Scientist: What is that phenylalanine sitting on a strand in the middle of the binding site?

Colleague: It belongs to the target, a Peptidase S24/S26A/S26B/S26C domain-containing protein from Sphingobacterium. The site also includes several tyrosines, a short helix and some loops. The structures and binding outcomes here are all computed, and none is a laboratory measurement.

Scientist: The target sequence is: MLKLTTTPSKSNVKAKCHYFEAQGNSMNNGKIYNAITDGMVLQCSEVPKDEWSAKIPELIAFSCVFMMYDGDIILKSVYYVSQDCKTITLRSLNSNKKEYPDFEIELANVRTVYIVDKRVI

The starting binder, a 90-residue minibinder, is: GPWKTADEMRAAIERAIRDLERARDERRGSSDYLLFEGLIAKAKATKEAFEVRVKRDPKLLATARAAVAGMFRYLNRELAPFGIRLKETQ

Here is the predicted structure of the unmutated complex.
Amino acid sequence: MLKLTTTPSKSNVKAKCHYFEAQGNSMNNGKIYNAITDGMVLQCSEVPKDEWSAKIPELIAFSCVFMMYDGDIILKSVYYVSQDCKTITLRSLNSNKKEYPDFEIELANVRTVYIVDKRVI
Amino acid sequence: GPWKTADEMRAAIERAIRDLERARDERRGSSDYLLFEGLIAKAKATKEAFEVRVKRDPKLLATARAAVAGMFRYLNRELAPFGIRLKETQ
């Protein structure tokens, strides 16, 4: 048997797992069971682009990673999806709305969508 | 999902929350208590987003229905190791 890859990576070997490191406190709601703290590693799975219109509305209240064409990587929860599925309102789990307000993105500007499956300790 | 109305969806979410709270309370003193706290928080967040969606567009429920379906799929996947399945209808 050849040596298996065991490192966290963005590539799929046998499971579609991608890993991201969280930065900042926008997803830190102070609750031990789901807070995402600065530096925490997240195991994520990609939503195939041909499934976005069916799947993204199902992700309301889930934490997701959005890789933008402009190079930004956004970690937020999905709060609202427009009826035509062209815009998404993103919400930080941290309740400080002055520091972490809700905002909209256009799916046309998104390269890749990931679901956060779990926090890796 | 199986729901035709916002009231049916709301009832399904609220029943799921009650069932999760009961299962959590049976597990006081175990590490599973915190897992169930997380599941309850997910269901409550879904309910909040559901009510916002229904209020904004009460005649177009497709995305609200999708959100509730996603909630049940996620919860039942997480609950399978405990032999628990939340029913989408009564």

How do they meet?

Colleague: That phenylalanine is the target's Phe62, touched by the binder's Lys42 and Tyr74. The binder's second helix runs from target Tyr33 to Tyr79 and Tyr80, while its third lies against Pro57, Glu58 and Ile60.

Scientist: Would a binder with Lys42Gln be preferred over the starting design?

Colleague: Yes, it is predicted to bind far better. Lys42, on the second helix, only packs against target Ala61 and Phe62. Glutamine keeps the Phe62 contact and hydrogen-bonds to the Ala61 backbone. A neutral amide probably suits this spot because it can pair with the backbone without confining a charge beside nonpolar side chains. This becomes the best design so far.

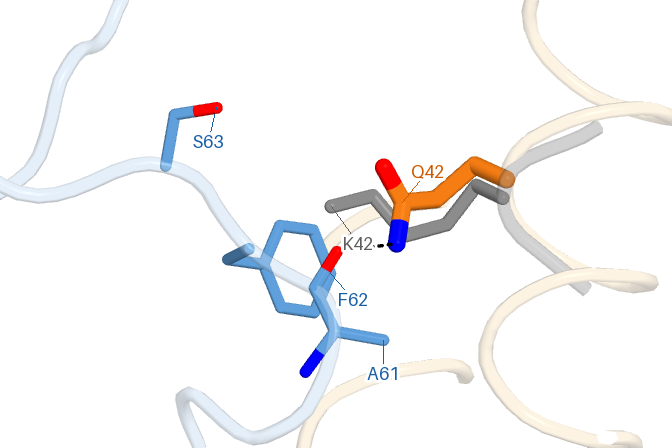
Lys42Gln near target Ala61, Phe62 and Ser63, with the old side chain gray, the new one orange and the target's residues blue. Dashes in these pictures mark polar contacts in a single prediction; the description keeps to bonds found in a majority of the models.

Scientist: What happens when we add Glu37Gln and Lys47Tyr?

Colleague: Predicted binding improves, and both mutations carry forward. On the second helix, Gln37 rests against target Tyr33 as the glutamate did, and position 47 has no steady contact either way. Elsewhere, binder Arg53 trades its hydrogen bond with Tyr80 for one with the Tyr79 backbone and touches Ile60, while binder Arg77 gains a salt bridge to Asp117. The binder's Glu48 and Val52 lose their contacts with Arg91 and Tyr79, respectively. A neutral group may sit more easily against Tyr33, but neither mutation can be credited alone.

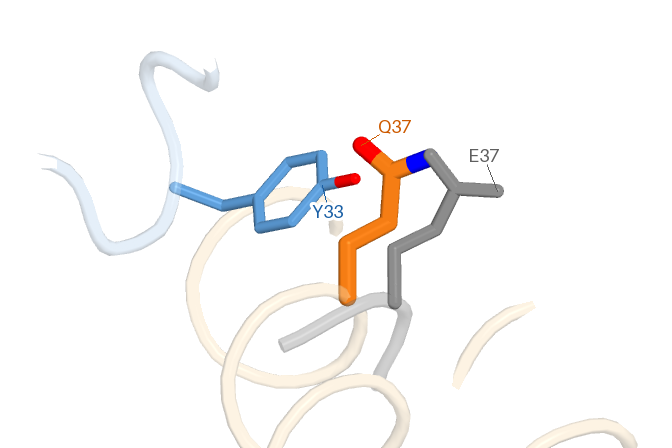
Glu37Gln beside target Tyr33.

Scientist: Tell me what Leu34Phe with Lys59Ala does to affinity.

Colleague: The pair lowers predicted affinity. Leu34, on the second helix, only grazes target Ile32 and Tyr33, whereas phenylalanine packs against Tyr33. In the binder's loop, Ala59 gives up the lysine's faint contact with Gln83. Binder Ala41 also reaches Asn34, and binder Tyr74 bonds to the Asp117 backbone, so the contacts don't explain the decline.

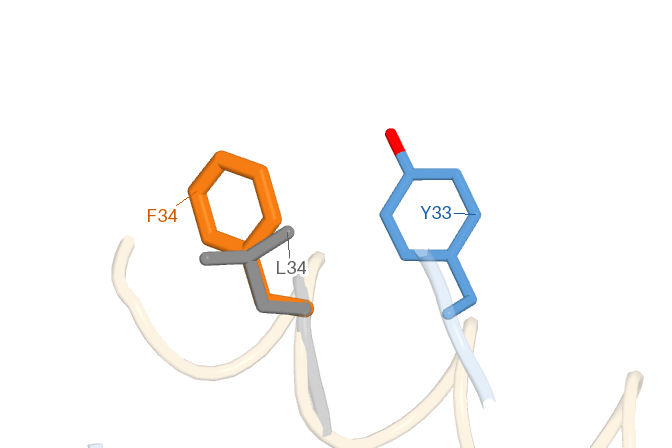
Leu34Phe beside target Tyr33, with the old binder laid onto the new pose.

Scientist: Would Arg77Tyr be preferred over the best design so far?

Colleague: No, it is predicted to bind far worse, and no reliable bound arrangement emerges. Binder Arg77 forms a salt bridge with target Asp117, which tyrosine cannot do. The lost charge may matter, but so might the awkward fit of a rigid ring.

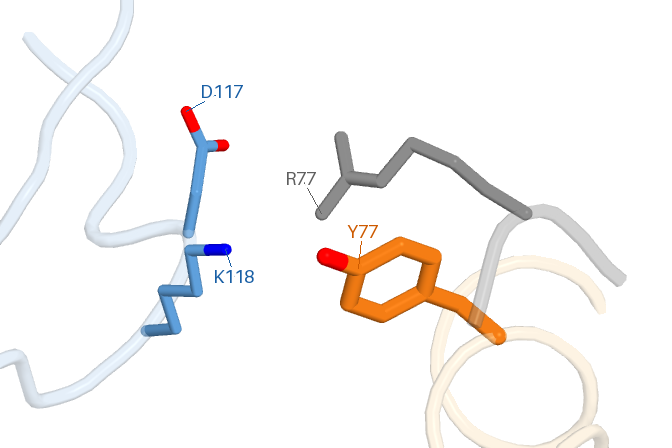
Arg77Tyr near target Asp117 and Lys118.

Scientist: What happens to binding with Gln42Arg?

Colleague: It probably deteriorates sharply, and the binder's placement becomes uncertain. The mutation removes the amide that bonds to the target's Ala61 backbone beside Phe62. Lysine and arginine both fare much worse than glutamine here, which suggests that a long, positive side chain is a poor match.

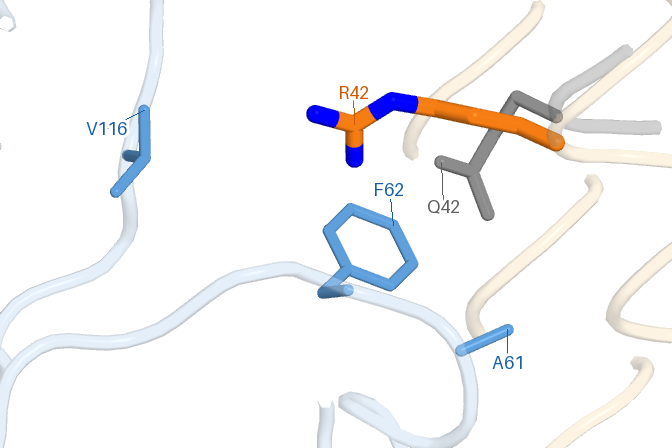
Gln42Arg near target Ala61, Phe62 and Val116.

Scientist: What do Arg53Leu and Ala66His do to affinity?

Colleague: They leave predicted affinity about the same, so neither is kept. Leu53, on the second helix, packs against target Tyr80 in place of the arginine's Ile60 contact and Tyr79 backbone bond. His66, on the third, touches Pro57 as alanine did, and binder Arg56 also settles against Tyr80. New packing may offset the lost bond, though the two mutations could mask each other.

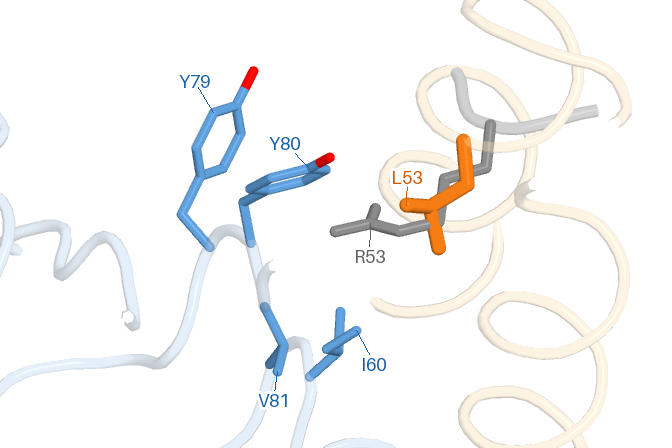
Arg53Leu among target Ile60, Tyr79, Tyr80 and Val81.

Scientist: Would Leu34Phe on its own be preferred?

Colleague: No, the best design so far is predicted to bind better. Phenylalanine again turns a glancing contact into packing on target Tyr33, but binder Ala41 loses Tyr33 and binder Arg53 loses Ile60. Binder Arg73 also ends up near the like charge of target Lys55. The larger ring may nudge the binder out of position, and it is unfavorable even without Lys59Ala.

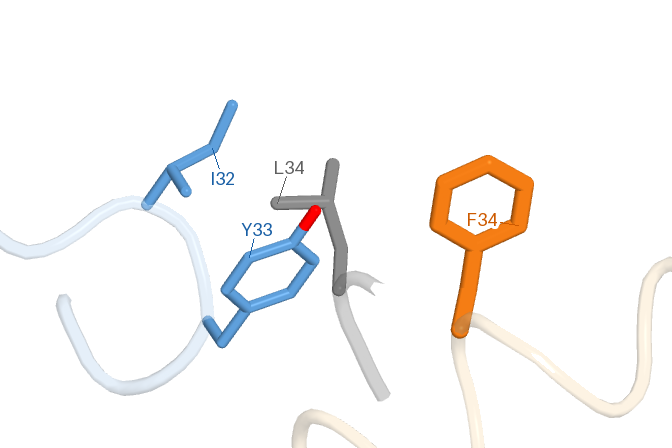
Leu34Phe beside target Ile32 and Tyr33.

Scientist: What happens when the binder carries Gln37Trp and Arg77Asn?

Colleague: Binding probably deteriorates greatly, with no dependable model of the complex. Tryptophan brings a bulky ring to where Gln37 lies against target Tyr33, and asparagine cannot replace Arg77's salt bridge with Asp117. Either could be responsible.

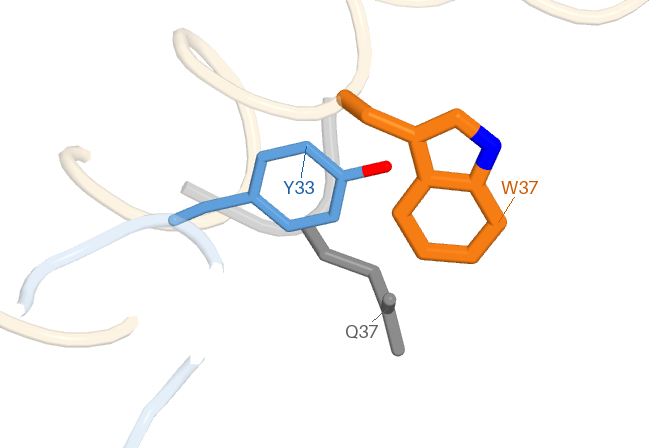
Gln37Trp beside target Tyr33.

Scientist: Tell me what Tyr74Phe does to affinity.

Colleague: It lowers predicted affinity a great deal, leaving the binding arrangement unresolved. Tyr74, on the third helix, packs against target Phe62, and phenylalanine has the same ring without the hydroxyl. That group evidently matters to the prediction, but it has no steady hydrogen bond to the target in the best design so far, so the contacts don't say why.

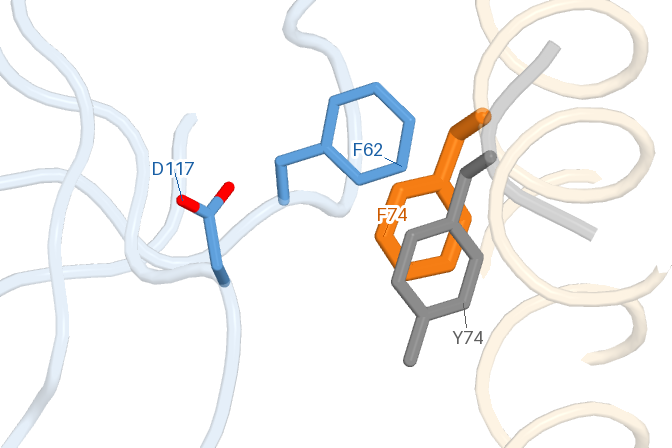
Tyr74Phe near target Phe62 and Asp117.

Scientist: Would Arg53Gln be preferred over the best design so far?

Colleague: Yes, it is predicted to bind better, and it carries forward. Gln53 keeps the contact with target Ile60, adds Tyr80, and bonds to the backbone of Val81 instead of Tyr79. Binder Glu48 regains its Arg91 salt bridge and, along with Val52, packs on Tyr79. Glutamine seems to combine packing like leucine's with a backbone bond like arginine's. The salt bridge from binder Arg77 to Asp117 disappears, so that pairing is apparently dispensable here.

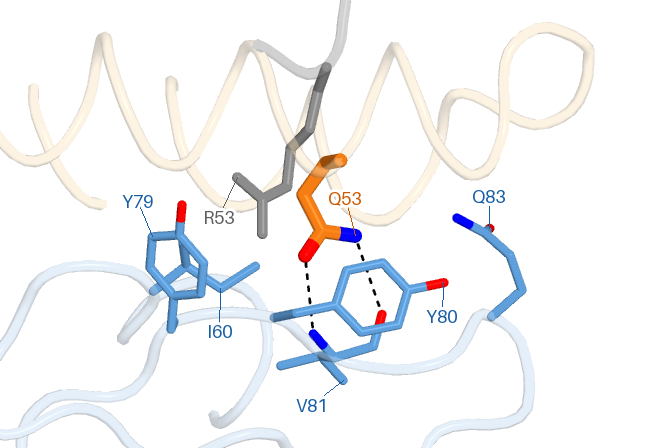
Arg53Gln among target Ile60, Tyr79, Tyr80, Val81 and Gln83.

Scientist: What happens to binding with Ala41Val?

Colleague: It probably stays level, so the alanine remains. On the second helix, Ala41 touches target Tyr33, while valine touches Lys31 and Asn34. Binder Leu35 takes over from Gln37 against Tyr33, the backbone of binder Gly38 bonds to Asn34, and binder Val52 reaches Tyr80. This target loop appears to accept different arrangements about equally well.

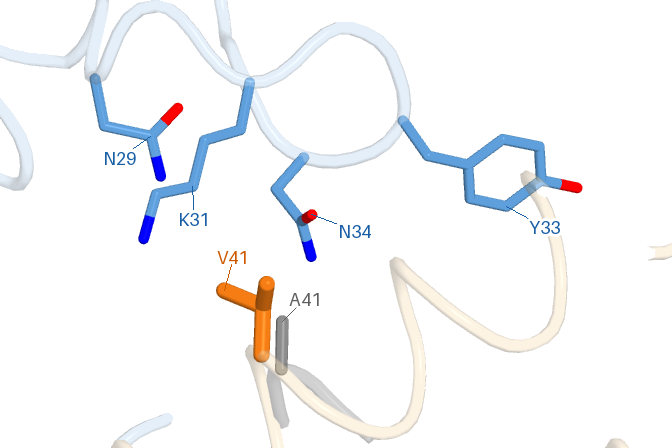
Ala41Val near target Asn29, Lys31, Tyr33 and Asn34.

Scientist: And what do Ala67Thr and Arg73Gly do to affinity?

Colleague: They lower predicted affinity sharply. Both are on the third helix. Thr67 keeps the alanine's contact with target Ile60 and adds a bond to the Pro57 backbone, but Gly73 gives up the salt bridge to Glu58. The binder also loses Gln53's bond to Val81, Glu48's packing on Tyr79 and Thr63's on Pro57. The missing charge, glycine's tendency to loosen helices and crowding at 67 could all contribute.

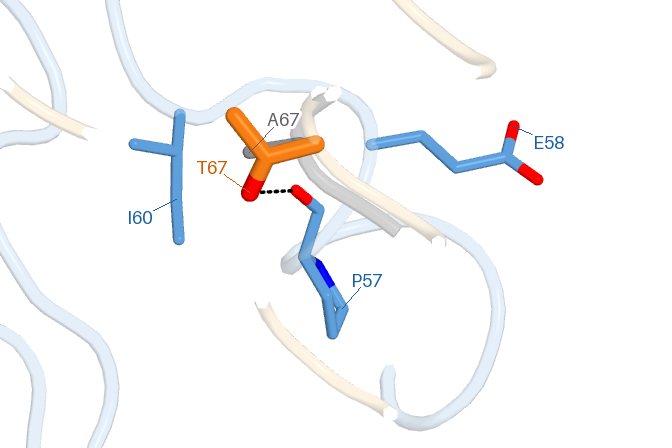
Ala67Thr near target Pro57, Glu58 and Ile60.

Scientist: Would a variant with Ala41Gly and Ala45Leu be preferred?

Colleague: No, neither it nor the best design so far has a clear predicted advantage, so nothing changes. Gly41 loses target Tyr33 and only brushes Asn34, which bonds to the backbone of binder Gly38. One helical turn along, Leu45 reaches target Leu93, where alanine merely grazed Ala61. The gains and losses may cancel.

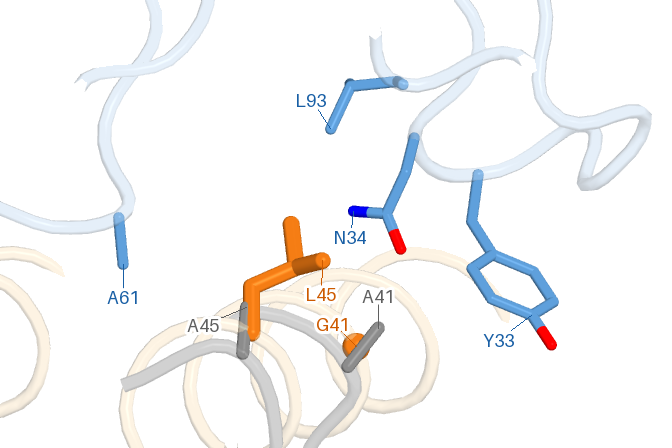
Ala41Gly and Ala45Leu near target Tyr33, Asn34, Ala61 and Leu93.

Scientist: What happens when the binder carries Ala67Met?

Colleague: Binding probably deteriorates. Methionine packs on target Ile60 as alanine does, but binder Gln53 loses both Ile60 and its Val81 bond, and binder Glu48 leaves Tyr79. Both variants with a larger residue at 67 lose that bond, which suggests that a small side chain lets the neighboring helix sit close.

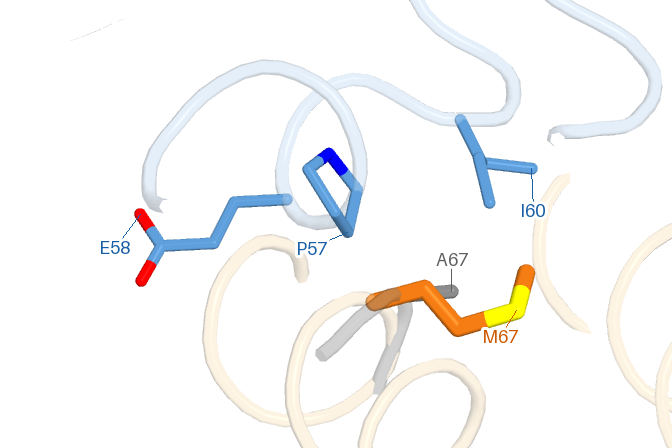
Ala67Met near target Pro57, Glu58 and Ile60.

Scientist: Tell me what Thr46Glu with Asp57Met does to affinity.

Colleague: Predicted affinity falls steeply, and the binder has no convincing placement. Thr46, on the second helix, lies just within reach of target Ile60 and Ala61, where a longer, charged side chain may fit badly. Asp57, in the binder's loop, packs against and hydrogen-bonds to Tyr80 and Gln83, and methionine is unlikely to replace those bonds. The two effects can't be separated.

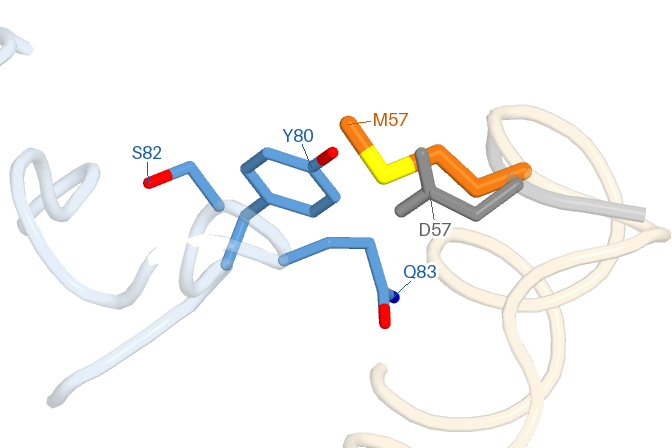
Asp57Met near target Tyr80, Ser82 and Gln83, with the variant laid onto the earlier design's pose.

Scientist: Would Thr63Asp be preferred?

Colleague: No, it is predicted to bind worse. Thr63, on the third helix, packs against target Pro57 and Gln83 and hydrogen-bonds to Gln83. Aspartate touches Ile60 instead. Binder Glu48 loses Tyr79 and Arg91, and binder Gln53 loses Tyr80, although it gains a Tyr79 backbone bond and Arg77 pairs with Asp117 again. Threonine's mix of methyl and hydroxyl probably suits this partly nonpolar spot better than a charge.

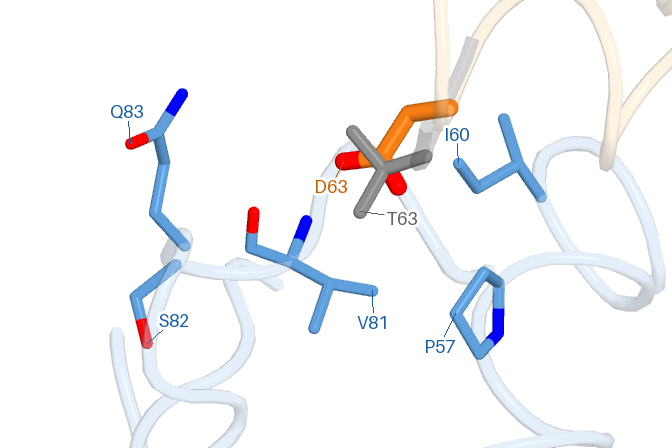
Thr63Asp among target Pro57, Ile60, Val81, Ser82 and Gln83.

Scientist: Which design comes out best overall?

Colleague: The one carrying Glu37Gln, Lys42Gln, Lys47Tyr and Arg53Gln. It is predicted to bind far better than the start, with a confidently modelled interface. Its sequence is: GPWKTADEMRAAIERAIRDLERARDERRGSSDYLLFQGLIAQAKATYEAFEVQVKRDPKLLATARAAVAGMFRYLNRELAPFGIRLKETQ

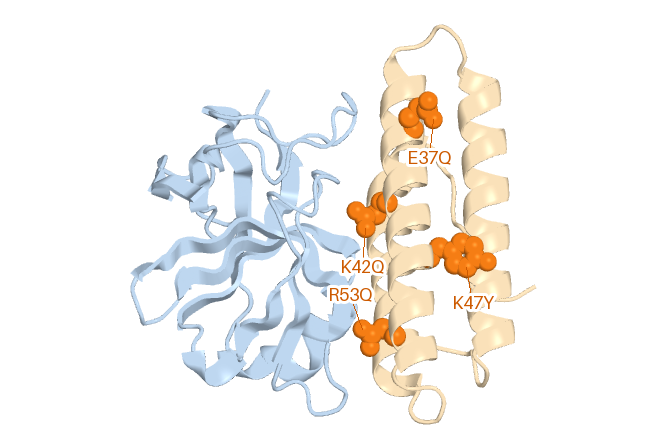
The whole final complex, with the target pale blue, the binder pale orange and the side chains that differ from the start as orange spheres.

Scientist: So what does this target want from a binder?

Colleague: The predictions most clearly favor glutamines at binder positions 42 and 53, bonding to the target backbone at Ala61 and Val81 while packing against nearby nonpolar and aromatic side chains. They also favor tyrosine at 74 against Phe62, threonine at 63 between Pro57 and Gln83, and a small alanine at 67 against Ile60. The binder's Asp57 bonds to Tyr80 and Gln83, and its Glu48 and Arg73 pair with Arg91 and Glu58. Those look worth keeping, though none is tested alone. Position 41 seems tolerant.

The predictions disfavor positive side chains at 42, phenylalanine at 34 or 74, added bulk at 67, aspartate at 63 and tyrosine at 77. A new local contact is no help in these models when it comes at the cost of the fit across the rest of the site.